# Nanobody design against UPF0215 protein EYP68_07430

The target is UPF0215 protein EYP68_07430 from a Thermoproteota archaeon.

Target sequence: MKEYIRLLAIDDSPFRRNYDENTFLVGLTFRGMILERADKVAITVDGEDAQRGIMRLYELGGREANLILLHGTTFGGFNIVNITALWRQTKVPIAAFLEKPPRGDVVLRALDRLFPRKIHVFLSNPGYEEFNTPKGTLYCAHVGISGNEVQELISKYSIESKLPEPIRMAHIIAGLLGRE

Starting nanobody, numbered sequentially: QVQLVESGGGSVQAGGSLRLSCVASGDTSKILVMGWFRQAPGKEREGVAALITFINLTYYADSVKGRFTVSLDNAKNTVYLQMNSLKPEDTALYYCAASRNVWFTWEDEKYYNYWGQGTQVTVSA

The structures and binding effects described here, however plausible, are predictions rather than measurements.

## CDR2 and CDR3 along the target's helices

Trial 1 uses the starting design as the template, meaning the best design so far. It puts leucine in place of Ile52 and proline in place of Ile55, both in CDR2. Ile52 rests on target Leu123, and Ile55 on target Asp112 and Ile119. Due to these replacements, the predicted interaction is undermined. No reliable pose emerges, but altered branching or proline's rigid backbone could spoil the loop's fit.

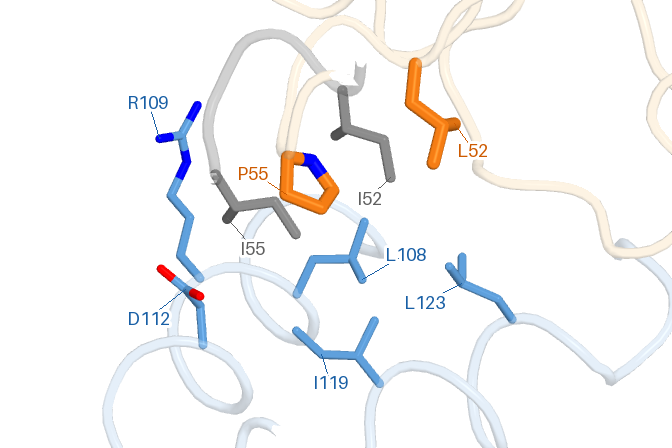
Proline in place of Ile55 and leucine in place of Ile52, with old side chains gray, new ones orange, and target Leu108, Arg109, Asp112, Ile119 and Leu123 blue. Only one of the repeated predictions is pictured each time, with dashes for its possible hydrogen bonds; the text counts only contacts that most of the models share.

Trial 2 puts leucine in place of Phe54 and histidine in place of Tyr59. In CDR2, Phe54 lies against target Asp105, Leu108 and Arg109, while Tyr59 grazes target Leu123. Predicted binding strength for this variant seems lower than for the template. Its placement is uncertain, so the loss of the broad phenyl ring is only a possible cause.

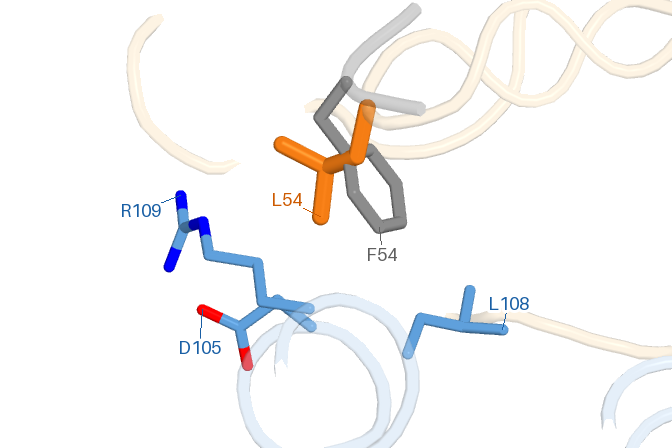
Leucine in place of Phe54, with target Asp105, Leu108 and Arg109.

Trial 3 moves to CDR3, where Val102 meets target Leu108 and Leu123, and Trp103 covers target Gly104, Phe122 and the loop from Asn125 to Tyr128. Consider isoleucine in place of Val102 with phenylalanine in place of Trp103, a pairing that tends to worsen modelled binding. The new contacts cannot be trusted. Extra bulk at 102 or a smaller ring at 103 might fit less well.

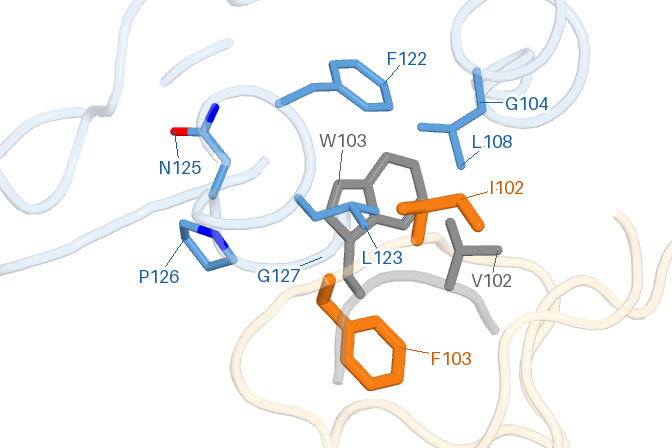
Phenylalanine in place of Trp103 and isoleucine in place of Val102, with target residues including Leu108, Phe122 and Leu123.

Trial 4 puts asparagine in place of Ile55, which touches target Asp112 and Ile119, and tyrosine in place of Val102, which touches target Leu108 and Leu123. The computed binding outlook is likely negative. The binder finds no convincing position. A polar amide may suit the nonpolar contact poorly, or tyrosine may crowd the leucines.

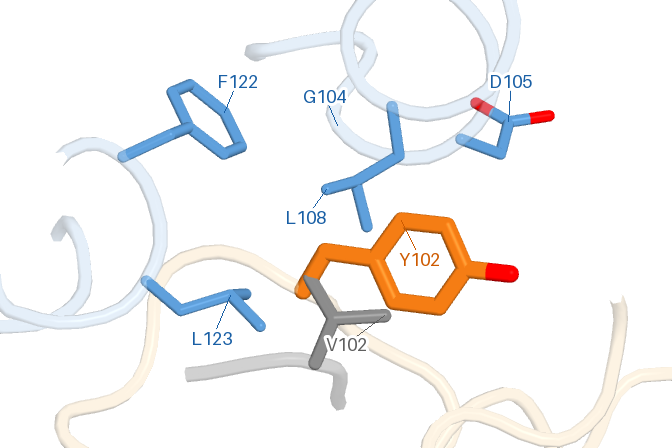
Tyrosine in place of Val102, with target Gly104, Asp105, Leu108, Phe122 and Leu123.

Trial 5 enlarges two residues that share target Leu108, with tryptophan in place of Phe54 and phenylalanine in place of Val102. Binding is evaluated for the pair, which hurts it in the prediction. Crowding along the helix is plausible, though there is no dependable pose to confirm it.

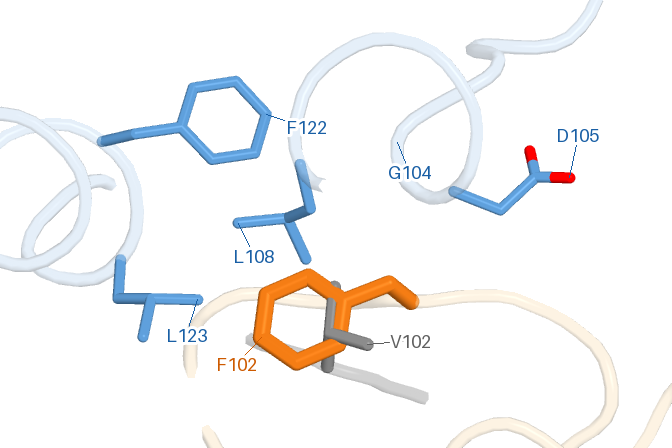
Phenylalanine in place of Val102, with target Gly104, Asp105, Leu108, Phe122 and Leu123.

Trial 6 puts glycine in place of Ile52, removing the side chain that meets target Leu123. With glycine installed, the nanobody is expected to prove an inferior binder, and the starting design remains the template. The pose is again unresolved. Isoleucine probably supplies useful hydrophobic contact, support for CDR2, or both.

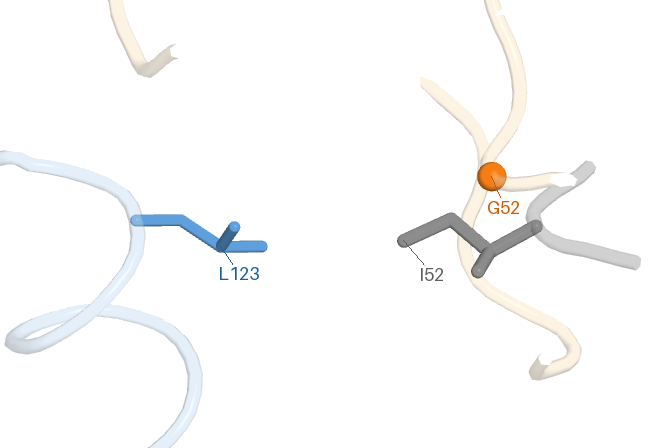
Glycine in place of Ile52, with target Leu123.

## The surface around target Leu123 and the adjoining loop

Trial 7 puts valine in place of Tyr59, which brushes target Leu123, and glycine in place of CDR3's Phe104, which has no lasting target contact. Due to these replacements, the predicted interaction is reinforced, and this design becomes the template.

Val59 makes no consistent contact, while binder Gly104 lightly meets target Leu123 and Asn125 through Gly127. The clearer gains lie elsewhere. Ile52 reaches target Leu108, Lys110 forms a salt bridge with target Glu129, and Tyr111 hydrogen-bonds to the backbone of target Gly127. Removing bulk may let CDR3 settle against the target loop, although neither replacement is tested alone.

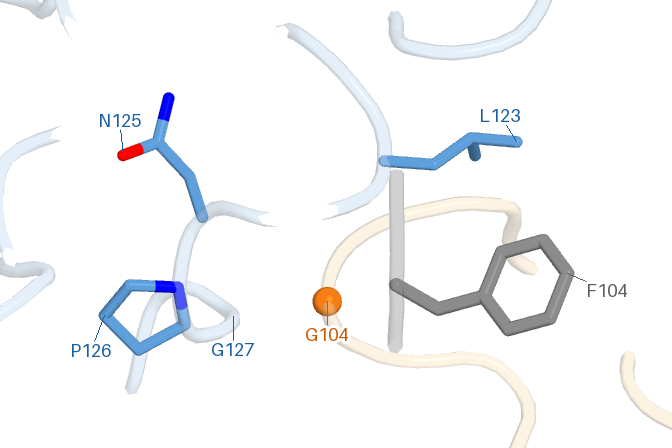
Glycine in place of Phe104, with the old binder laid onto the new pose beside target Leu123, Asn125, Pro126 and Gly127.

Trial 8 puts threonine in place of Leu57 in CDR2 and glycine in place of Thr105 in CDR3. Leu57 only skims target Ile119 and Leu123, as Thr105 does target Leu123 through Asn125. Predicted binding strength for this variant seems far higher than for the template, and both replacements are carried forward.

Thr57 sits against target Ile119, and Gly105 forms a backbone-to-backbone hydrogen bond with target Asn125. Trp103 gains a similar bond with target Tyr128, and Ile55 gains contact with target Ile119. Leu32 eases away from target Asp105, and Ile52 from target Leu108. Glycine may allow the main chains to approach and pair, but the credit belongs to both replacements together.

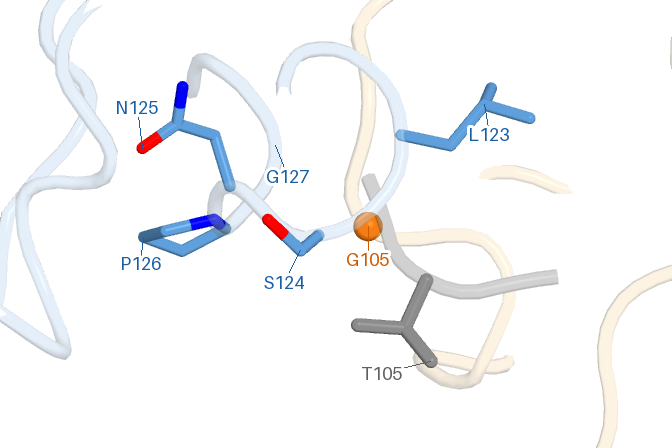
Glycine in place of Thr105, with target Leu123 through Gly127.

Trial 9 starts from this new template, where Val102 lies against target Gly104 and Leu108 and shares a backbone hydrogen bond with the former, while Gly105 bonds to target Asn125. Consider isoleucine in place of Val102 with serine in place of Gly105, which tends to worsen predicted binding greatly.

Ile102 touches target Gly104, Asp105 and Leu108, but Ser105 only grazes target Pro126 and Gly127. Both backbone bonds disappear, as does the packing of Lys110 against target Glu129. The added bulk may hold the main chains apart.

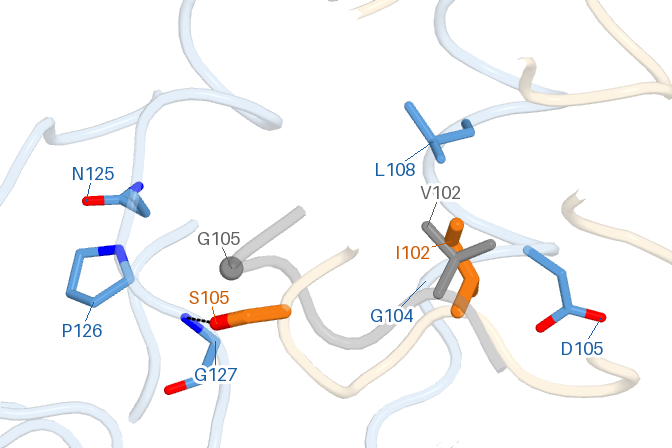
Isoleucine in place of Val102 and serine in place of Gly105, with target Gly104, Asp105, Leu108 and Asn125 through Gly127.

## The helix face and neighboring contacts

Trial 10 puts threonine in place of Phe54, whose ring spans target Asp105, Leu108 and Arg109. The computed binding outlook is likely negative, by a wide margin. Thr54 scarcely reaches those residues, and Trp103 loses its backbone bond to target Tyr128, although Leu32 returns to target Asp105. By covering the leucine and the carbon portions of the charged side chains, the ring probably steadies the whole pose.

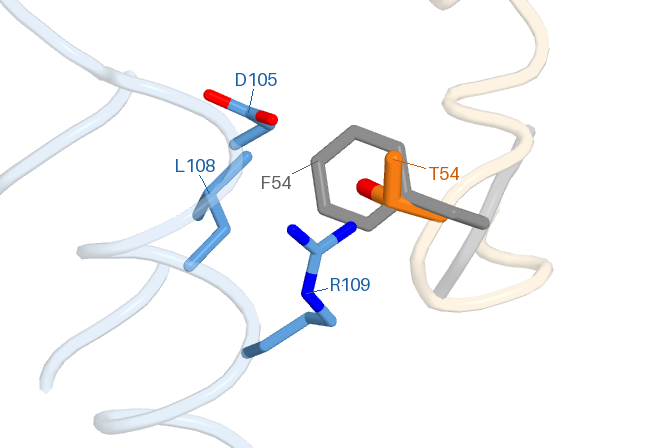
Threonine in place of Phe54, with target Asp105, Leu108 and Arg109.

Trial 11 puts alanine in place of binder Gly104, which lightly touches target Asn125 through Gly127. Binding is evaluated for this added methyl group, which hurts it in the model. Ala104 brushes only target Gly127, and Tyr111 loses its hydrogen bond to that residue's backbone. The loop appears to need glycine's small size or conformational freedom here.

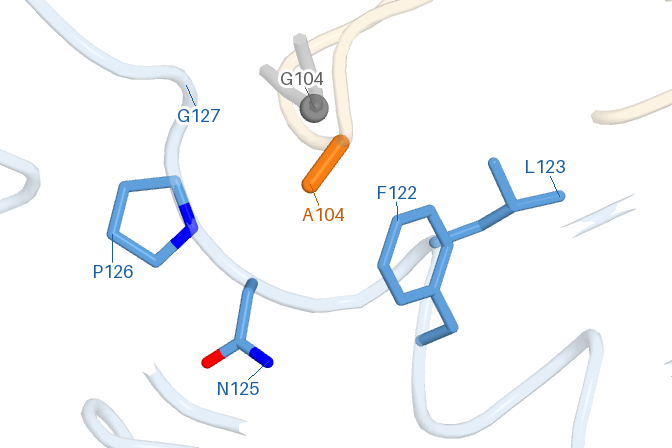
Alanine in place of binder Gly104, with target Phe122, Leu123 and Asn125 through Gly127.

Trial 12 puts tyrosine in place of Leu32 in CDR1 and valine in place of Ile55. Leu32 skims target Asp105, while Ile55 rests on target Leu108, Asp112 and Ile119. With both installed, the nanobody is expected to prove a far inferior binder.

Tyr32 still only skims the aspartate. Val55 meets target Arg109 and Asp112 but neither hydrophobic partner, and Trp103 loses its backbone bond to target Tyr128. This suggests a shifted pose, which either replacement could cause.

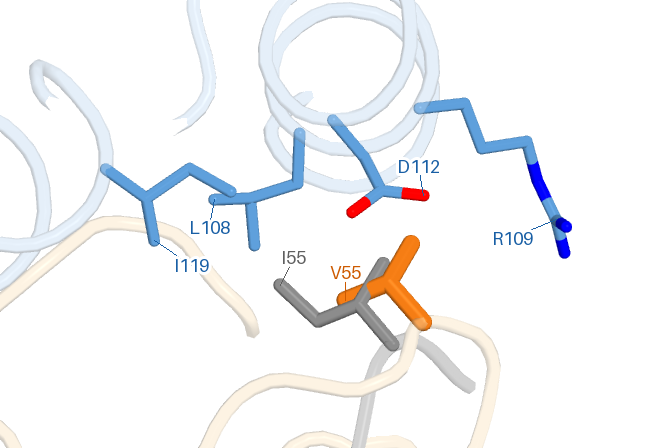
Valine in place of Ile55, with target Leu108, Arg109, Asp112 and Ile119.

Trial 13 puts isoleucine in place of Phe54, which covers target Asp105, Leu108 and Arg109, and valine in place of CDR3's Trp106, which grazes target Leu123. Due to these replacements, the predicted interaction is severely undermined.

Val106 keeps the light contact, but Ile54 misses target Leu108, and the bond from Trp103 to target Tyr128 is lost again. The resemblance to trial 10 suggests that hydrophobicity cannot substitute for the ring's reach, though Val106 may contribute.

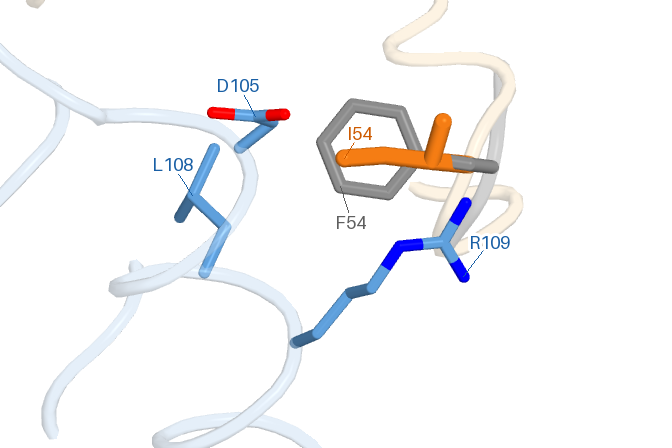
Isoleucine in place of Phe54, with target Asp105, Leu108 and Arg109.

## CDR3 around target Tyr128

Trial 14 puts valine in place of Ile55 and methionine in place of Trp103. Ile55 touches target Leu108, Asp112 and Ile119, while Trp103 now lies against target Pro102, Tyr128, Glu130 and Tyr139. Predicted binding strength for this variant seems about level with the template, which is retained.

Val55 keeps all three partners. Met103 rests only on target Pro102 but preserves the backbone bond to target Tyr128, so that bond may matter more than the indole's broad contact. Valine's tolerance here also casts suspicion on Tyr32 in trial 12, without isolating it.

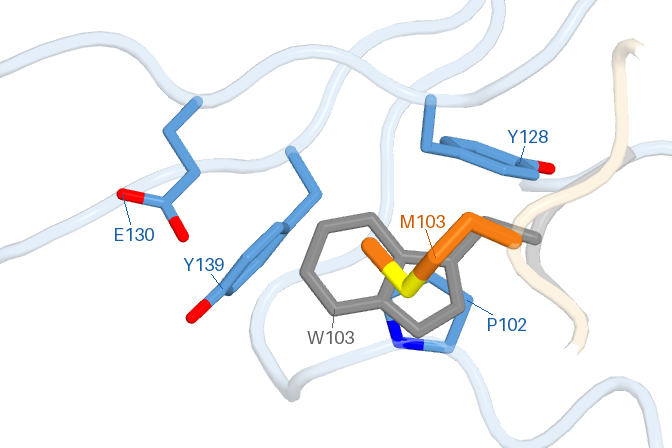
Methionine in place of Trp103, with target Pro102, Tyr128, Glu130 and Tyr139.

Trial 15 puts glutamine in place of Tyr111, which lies against target Gly127 and Tyr128 and hydrogen-bonds to the backbone of each. This replacement tends to improve predicted binding, and it is kept.

Gln111 retains contact with target Gly127 and the bond to target Tyr128. Binder Gly105 and Trp106 both gain backbone bonds with target Leu123, while packing is lost between Ile55 and target Ile119 and between Lys110 and target Glu129. The slimmer, flexible amide may let CDR3 align more closely with the target's main chain.

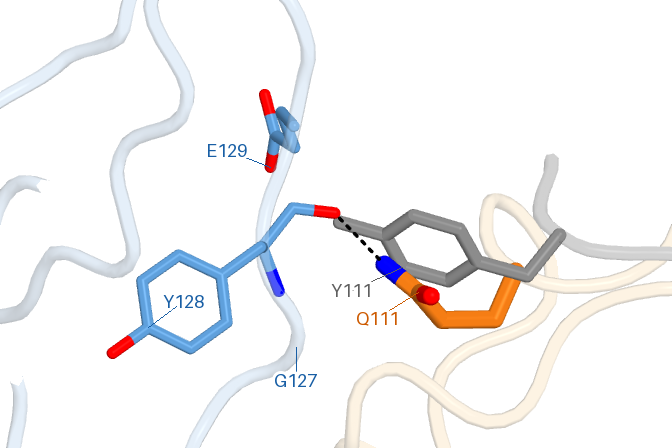
Glutamine in place of Tyr111, with target Gly127, Tyr128 and Glu129.

## The whole interface

The best design comes from trial 15 and is predicted to bind far better than the start. Its replacements are Thr57, Val59, Gly104, Gly105 and Gln111.

Final sequence: QVQLVESGGGSVQAGGSLRLSCVASGDTSKILVMGWFRQAPGKEREGVAALITFINTTVYADSVKGRFTVSLDNAKNTVYLQMNSLKPEDTALYYCAASRNVWGGWEDEKQYNYWGQGTQVTVSA

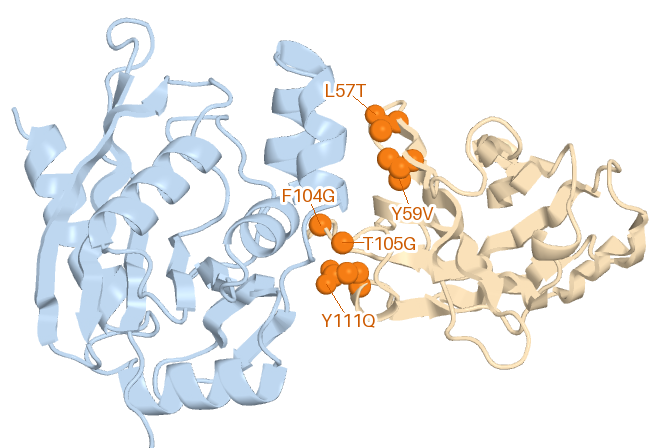
The final complex, with the target pale blue, the binder pale orange and side chains that differ from the start as orange spheres.

Against the target's helices, the predictions favor closely fitted nonpolar side chains: phenylalanine at binder position 54, isoleucine at 52, valine at 102, and isoleucine or possibly valine at 55.

Along target Leu123 through Tyr128, they favor backbone pairing through binder positions 103, 105 and 106, with glycines at 104 and 105 and glutamine at 111. Position 103 accepts tryptophan and apparently methionine. Binder Lys110 keeps its salt bridge to target Glu129, while binder Asp108 places a like charge nearby, with an untested effect.

The predictions argue against removing the ring at binder position 54, stripping the side chain from 52, or adding even a methyl at 104. Less directly, the paired replacements also argue against extra bulk at 102 and 105.